User: The target is the multifunctional methyltransferase subunit TRM112-like protein: MKLLTHNMLTSHVKGVTKGYPLLIKATEVKVSEVEFNPNFVSRMIPKLEWSALVQAADGLGHLQDLPAELVTDYENNEDFLRKVHRVLLEVEVLEGCLQCPESGREFPISRGVPNMLLNEDEA

The starting nanobody is: QVQLQESGGGLVQPGGSLRLSCAASGLTISNNFMSWYRQAPGKERELVATTTPSGIPLQYADSVKGRFTISRDNAKNTVSLQMNSLKPEDTAVYYCNLDQFYGNSSTNYWGQGTQVTVSS

Predicted complex (target, then binder):
Amino acid sequence: MKLLTHNMLTSHVKGVTKGYPLLIKATEVKVSEVEFNPNFVSRMIPKLEWSALVQAADGLGHLQDLPAELVTDYENNEDFLRKVHRVLLEVEVLEGCLQCPESGREFPISRGVPNMLLNEDEA
Amino acid sequence: QVQLQESGGGLVQPGGSLRLSCAASGLTISNNFMSWYRQAPGKERELVATTTPSGIPLQYADSVKGRFTISRDNAKNTVSLQMNSLKPEDTAVYYCNLDQFYGNSSTNYWGQGTQVTVSS
């Protein structure tokens, strides 16, 4: 699971209203190179929940790569865009789970794929 | 061919409401980021609101939080922007935007825009 994917995921457990962001409990993390695309990164940044990305990066030991708040004029700051690219696309959770912060429901991550499926009585 | 068509703009008094709608054709919105941008005269185009493919998280510019609500209807292939408590500062051309993902890149599509004017 890449942190871009994590930023988009929420808990849909029945009765949950504050199921975001999900807590990452990683048992295996991989960092691998992905081709840098500054136009993509700069366009994605304003569409992210920044605090959730910072929190996820912190929990995985990558906090030092991101500021707590967005840098102004980041579109012209290649060094900053490369840091966001690394955290957003190059850090991957291969094994572990995602936990709903309200209900405590755990969603397994296996081979980099989170299973967000709920049973009928849970939705 | 992907096309985005905005509607629902117009003239409204301060404190009023408008609902913008964007109809997409040529691809489904269900797997794409859908956004509203606006451009006021003499200003750069700014992001107003975004919805993810799952509908969560919803992102809003600070200037519109609590007043504007983005929503999507994947069955109708539409995205909407409910604008409440409108202010003169909200006067702009509003643009629908679709980001189609391709791994570490995306294709970005724009509508023609709809004028919103907030004036007494």

Where do they meet?

Advisor: The site spans the target's helical Leu4, Met8, Phe40, Arg43, Met44 and Lys47, plus loop residues such as His12, Tyr20 and Glu49. Nothing here is measured: all structures and binding effects are model predictions. Numbering is sequential along each chain, with no antibody scheme. Mutated residues are the nanobody's, and their partners are the target's.

User: The first candidate is Phe33Thr with Ser106Ala. Phe33 rests against Met8 and Met44, while Ser106 touches Phe40 and hydrogen-bonds to Arg43. What happens?

Advisor: It scores below the parent sequence, the best design so far. No reliable pose emerges. Losing an aromatic ring or a hydroxyl could each be responsible.

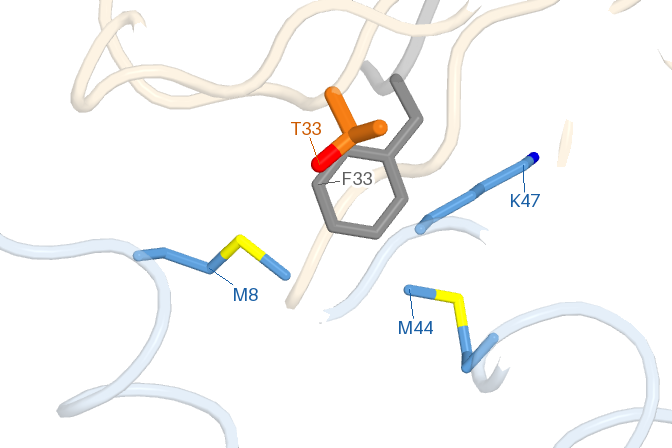
Phe33Thr near Met8, Met44 and Lys47, with the old side chain gray, the new orange and target residues blue. Dashes in these pictures mark polar contacts in a single prediction; the description keeps to bonds found in a majority of the models.

User: What about Ser106Ala with Asn104Tyr? Asn104 touches Val34 and hydrogen-bonds to Glu35 and Asn37.

Advisor: The candidate is predicted to bind worse, and its placement is uncertain. Both mutations replace small polar groups, possibly costing CDR3 hydrogen bonds.

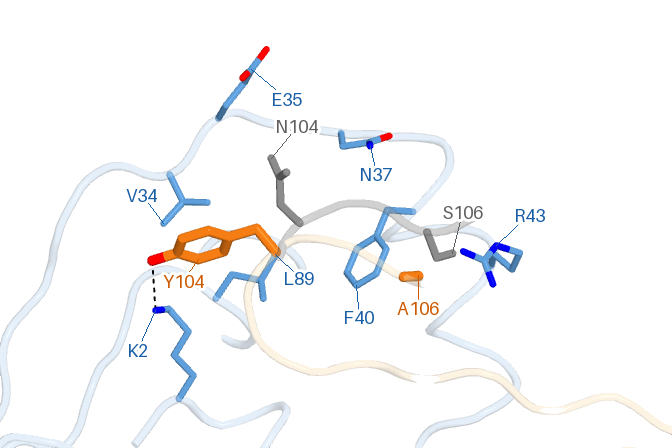
Asn104Tyr and Ser106Ala near Val34, Glu35, Phe40 and Arg43.

User: And Pro53Ile with Gly103Tyr? Pro53 has no lasting contact, and Gly103 grazes Phe40.

Advisor: Binding is less likely, by the model, with no dependable pose. Proline and glycine both shape backbones, so the loops may change.

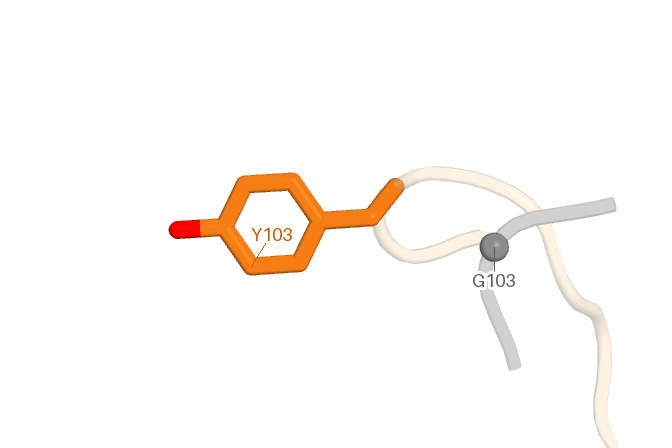
Gly103Tyr, with no target residue close enough to draw.

User: Thr52Leu with Pro53Ile changes residues without steady partners. How does it fare?

Advisor: It scores below the parent sequence. The pose is unresolved, though leucine may be too bulky at 52.

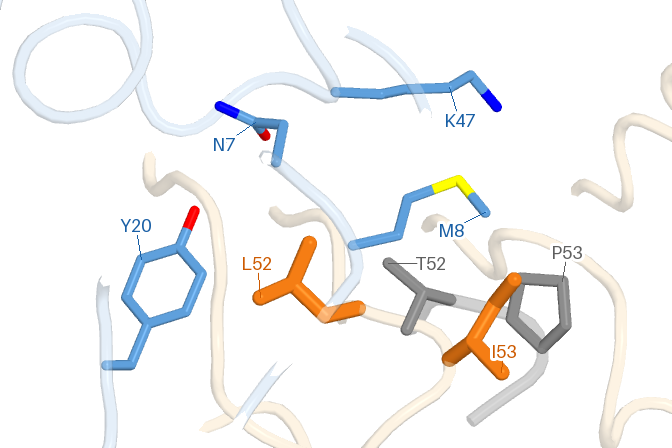
Thr52Leu and Pro53Ile near Asn7, Met8, Tyr20 and Lys47.

User: Next come Thr50Ser, Pro53Glu, Thr107Pro and Asn108Arg. Thr50 meets Lys47 and Asn108 meets Arg43; the others lack regular contacts.

Advisor: These are predicted to destabilize the complex. No trustworthy arrangement appears, but Arg108 could repel the target's Arg43.

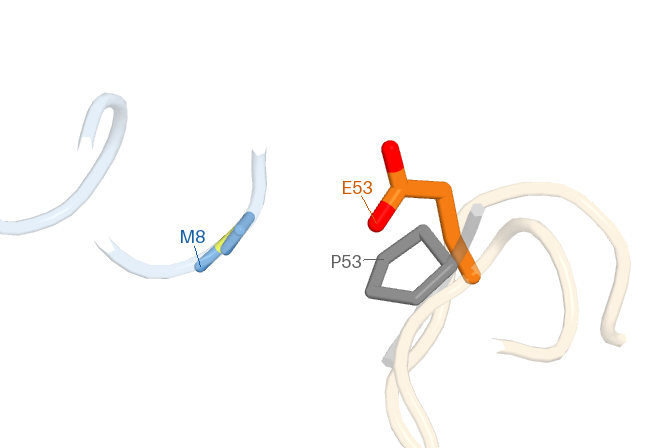
Pro53Glu near Met8, laid onto the parent sequence's pose.

User: What of Pro53Phe with Ser106Tyr, replacing the contact-free proline and the serine beside Phe40 and Arg43?

Advisor: The model predicts worse binding. Without a firm pose, contacts cannot explain why.

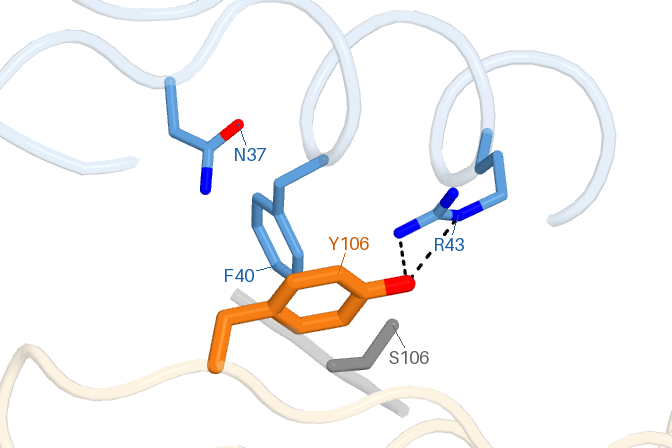
Ser106Tyr near Asn37, Phe40 and Arg43.

User: And Thr52Ser with Ile56Gly? Thr52 has no steady partner, and Ile56 leans on Thr10.

Advisor: The modelled interface improves greatly, and this becomes the parent sequence. Ser52 brushes Lys47, and Gly56 brushes Met8 and Thr10. The nanobody's Phe33 gains Lys47, Pro53 meets Met8 as Pro57 leaves it, and Ser54 trades its hydrogen bond to Met8 for one to His12. Smaller residues probably let CDR2 settle closer.

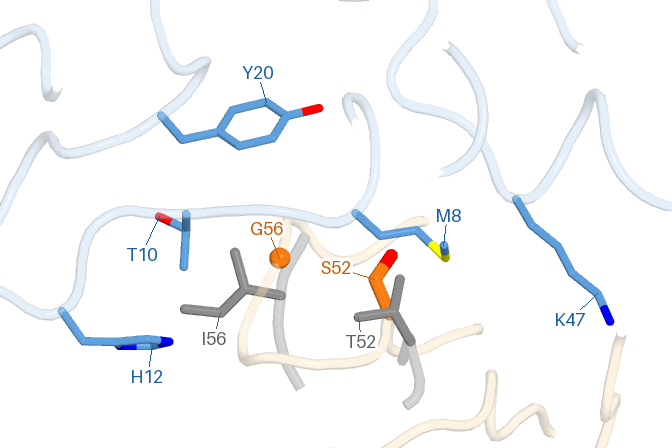
Ile56Gly and Thr52Ser near Met8, Thr10, His12 and Lys47.

User: Now Asn31Phe, Pro53Met, Ser54Gly and Ser106Tyr. Asn31 lacks a partner, Pro53 touches Met8, Ser54's backbone bonds to His12, and Ser106 contacts Phe40 and Arg43.

Advisor: This candidate is far more likely to bind, by the model, and becomes the parent sequence. Phe31 covers Thr5, Met8 and Leu9, Met53 has no stable contact, Gly54 keeps the His12 bond, and Tyr106 lies against Phe40 without bonding to Arg43. The nanobody's Ser35 and Tyr37 gain hydrogen bonds to Lys47, while Asn104 loses its bond to Glu35. Extra hydrophobic burial plausibly helps, though no mutation is isolated.

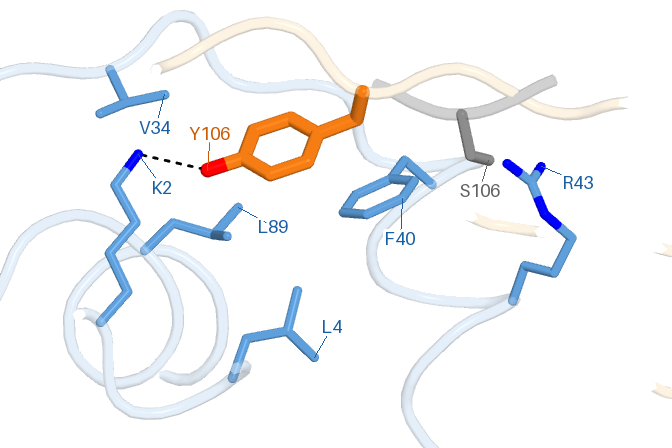
Ser106Tyr near Leu4, Val34, Phe40 and Arg43.

User: How about Thr50Asn with Tyr106Trp? The old residues touch Lys47 and Phe40, respectively.

Advisor: The modelled interface deteriorates sharply. In a different pose, Asn50 loses contact, while Trp106 reaches Phe40, Arg43, Met44 and Lys47 and bonds to Asn39's backbone. The larger ring may favor a competing arrangement.

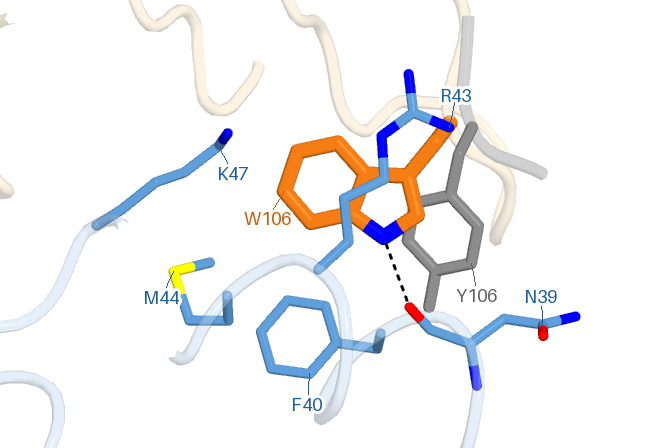
Tyr106Trp near Asn39, Phe40, Arg43 and Lys47, with the old binder laid onto the new pose.

User: Consider Phe31Arg, Phe33Pro, Ser52Leu and Asp99Asn. Both rings touch Met8, Ser52 now bonds to its backbone, and Asp99 forms salt bridges with Arg43 and Lys47.

Advisor: Predicted binding is much worse, with no credible pose. Removing hydrophobic cover and a complementary charge together probably undermines the core.

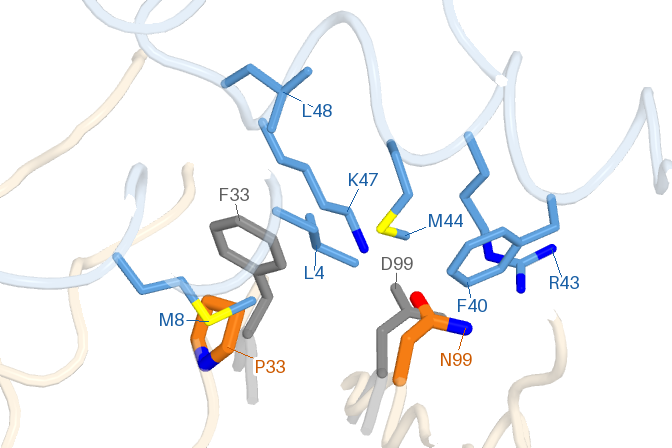
Phe33Pro and Asp99Asn near Met8, Arg43, Met44 and Lys47, laid onto the parent sequence's pose.

User: And Ser52Asp with Gly103Phe? Ser52 bonds to Met8, and Gly103's backbone to Lys2.

Advisor: It scores far below the parent sequence and cannot be placed reliably. Aspartate cannot replace serine as a hydrogen-bond donor, and phenylalanine may strain CDR3.

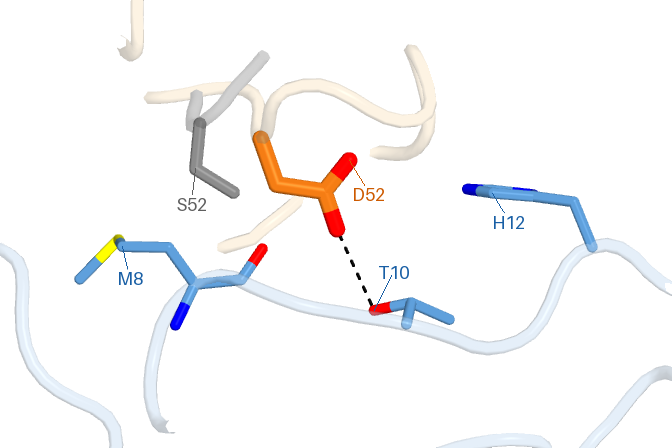
Ser52Asp near Met8, Thr10 and His12.

User: What about Thr50Ile, Gly55Ser, Phe101Tyr and Asn104Lys? Thr50 touches Lys47, Gly55 bonds backbone to backbone with Met8, Phe101 contacts Leu4 and Met8, and Asn104 bonds to Lys2.

Advisor: They are predicted to destabilize the complex severely. The geometry is uncertain, but Lys104 may repel the target's Lys2, and position 55 may need glycine.

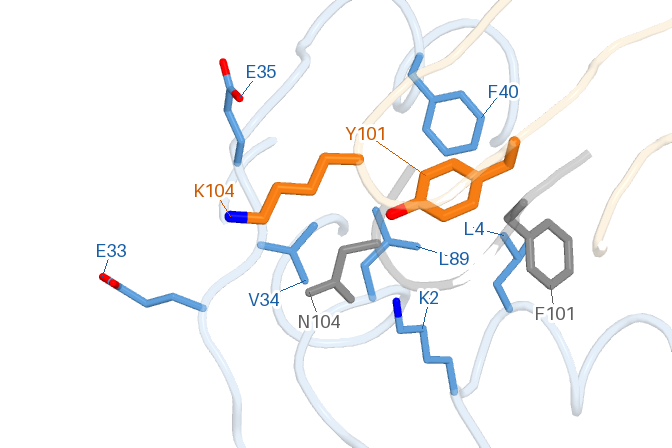
Phe101Tyr and Asn104Lys near Lys2, Leu4, Val34 and Phe40.

User: Take Phe33Ile, Thr50Asp, Phe101Leu and Asn108Asp. Both rings touch Leu4 and Met8, with Phe33 also reaching Met44 and Lys47. Thr50 meets Lys47, and Asn108 meets Arg43.

Advisor: The model finds binding far less likely. Asp108 gains a salt bridge to Arg43 and Asp50 stays against Lys47, but Ile33 loses Leu4 and Met44, Leu101 only skims Lys2 and Leu4, and the nanobody's Gly55 loses its Met8 bond. The added charge apparently cannot offset thinner packing.

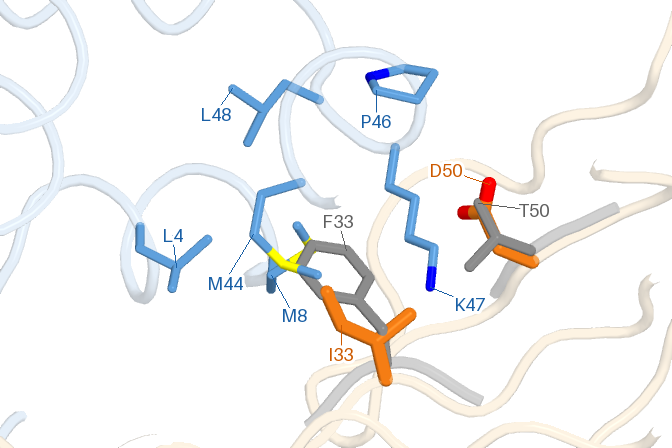
Phe33Ile and Thr50Asp near Leu4, Met8, Met44 and Lys47.

User: And Ser52Ile, Asp99Trp, Phe101Ser and Asn108Gln? The old residues contact Met8 at 52 and 101, and Arg43 at 99 and 108.

Advisor: This scores far below the parent sequence, without a settled pose. Losing Asp99's salt bridges and Phe101's ring is a likely cause.

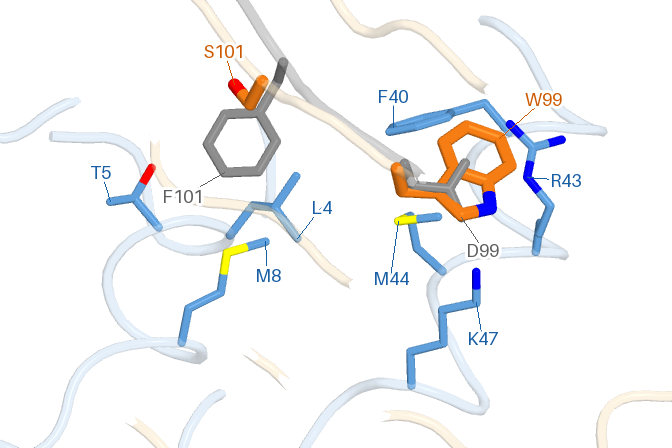
Asp99Trp and Phe101Ser near Leu4, Met8, Arg43 and Lys47, laid onto the parent sequence's pose.

User: What of Asn32Val, Phe33Tyr, Thr50Trp and Gln59Met? Asn32 grazes Met8, Phe33 spans Leu4, Met8, Met44 and Lys47, Thr50 touches Lys47, and Gln59 bonds to Leu48 and Glu49.

Advisor: The modelled interface deteriorates markedly. Trp50 bonds to Lys47's backbone, but Val32 loses contact, Tyr33 keeps only Met8 and Met44, and Met59 forfeits glutamine's hydrogen bonds. The nanobody's Gly54 and Gly55 lose theirs too, suggesting that added bulk displaces CDR2.

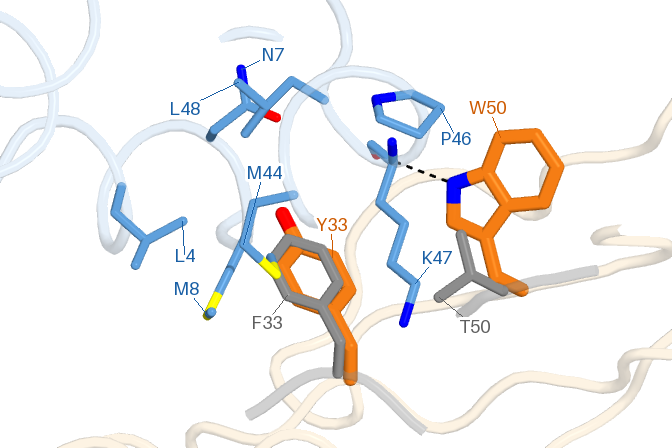
Phe33Tyr and Thr50Trp near Leu4, Met8, Met44 and Lys47.

User: Next are Ser52Gly, Gly54Ser, Pro57Gly and Asn97Val. Ser52 bonds to Met8, Gly54 to His12 and Asn97 to Lys47; Pro57 rests on Tyr20 and Glu49.

Advisor: The candidate is predicted to bind much worse, with no clear placement. It removes hydrogen-bonding side chains and may leave CDR2 too flexible.

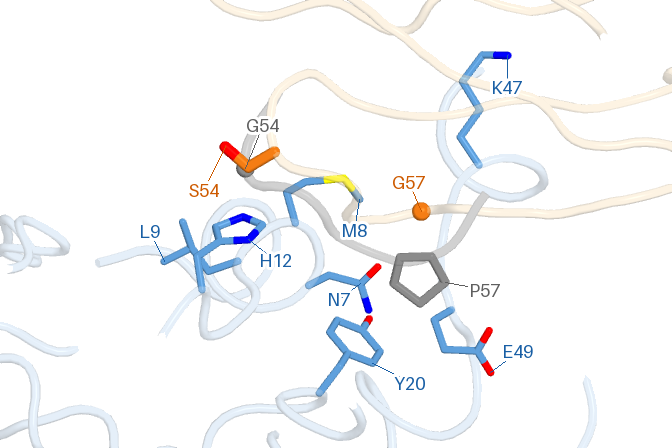
Gly54Ser and Pro57Gly near Met8, His12, Tyr20 and Glu49.

User: And Phe33Trp with Thr50Ala, again changing the ring beside Met8 and the threonine beside Lys47?

Advisor: It scores about level with the parent sequence, which stays. Trp33 keeps Leu4, Met8 and Met44 but not Lys47, which Ala50 still touches. A large ring with a small neighbor seems to preserve the packing.

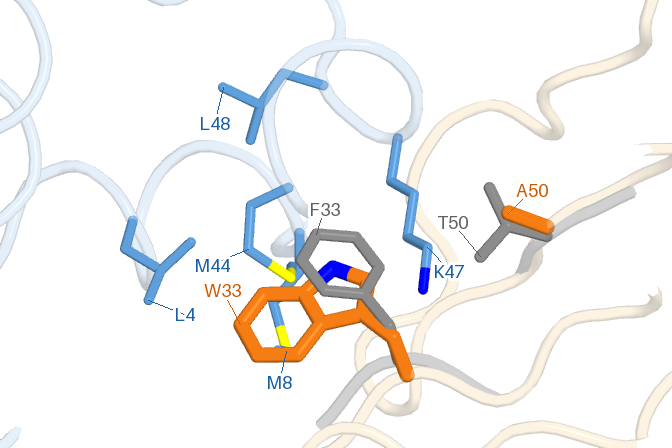
Phe33Trp and Thr50Ala near Leu4, Met8, Met44 and Lys47.

User: How about Thr50Asp, Gly54His, Gly55His and Pro57Ile? The old residues contact Lys47, His12, Met8 and Tyr20, respectively.

Advisor: These are predicted to destabilize the complex greatly. The pose shifts: Asp50 forms a salt bridge with Lys47, His54 bonds to Met8, His55 bonds to Asn7, and Ile57 loses contact. The nanobody's Ser35 and Tyr37 lose their Lys47 bonds. The histidines may crowd CDR2 out of position.

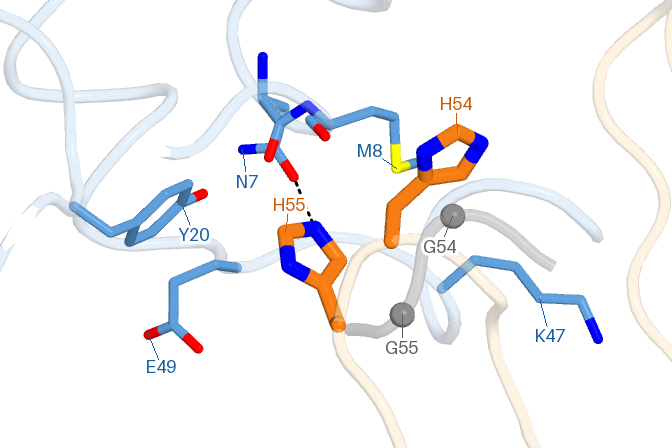
Gly55His and Gly54His near Asn7, Met8, Tyr20 and Glu49, with the old binder laid onto the new pose.

User: Which design is best overall?

Advisor: The one carrying Asn31Phe, Thr52Ser, Pro53Met, Ser54Gly, Ile56Gly and Ser106Tyr. It scores far above the start, with a confidently predicted interface.

Its sequence is: QVQLQESGGGLVQPGGSLRLSCAASGLTISFNFMSWYRQAPGKERELVATTSMGGGPLQYADSVKGRFTISRDNAKNTVSLQMNSLKPEDTAVYYCNLDQFYGNSYTNYWGQGTQVTVSS

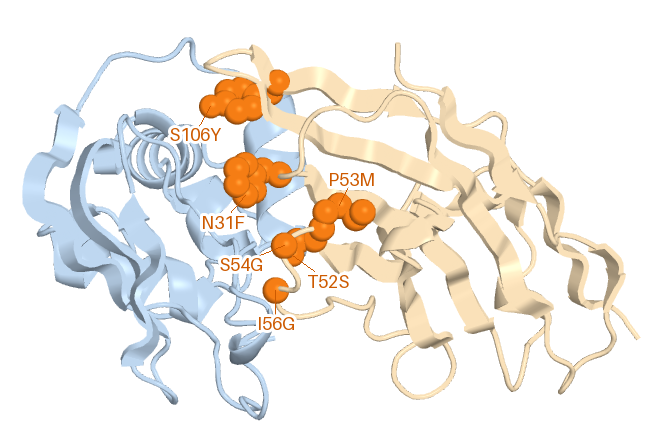
The final complex, target pale blue and binder pale orange, with side chains that differ from the start as orange spheres.

User: What does this target want from a binder?

Advisor: The predictions favor aromatic rings at nanobody positions 31, 33 and 101 around the target's Met8, and Tyr106 against its Phe40. They favor a compact CDR2, with Ser52 and glycines at 54 to 56 bonding to the target's Met8 and His12. The nanobody's Asp99 pairs with the target's Arg43 and Lys47, and its Ser35, Tyr37 and Asn97 also bond to that lysine.

Although mutations come in groups, leaving individual effects uncertain, the predictions argue against bulk at 50, 52, 54 and 55, removing the core rings or Asp99's charge, and placing positive residues beside the target's Lys2 or Arg43.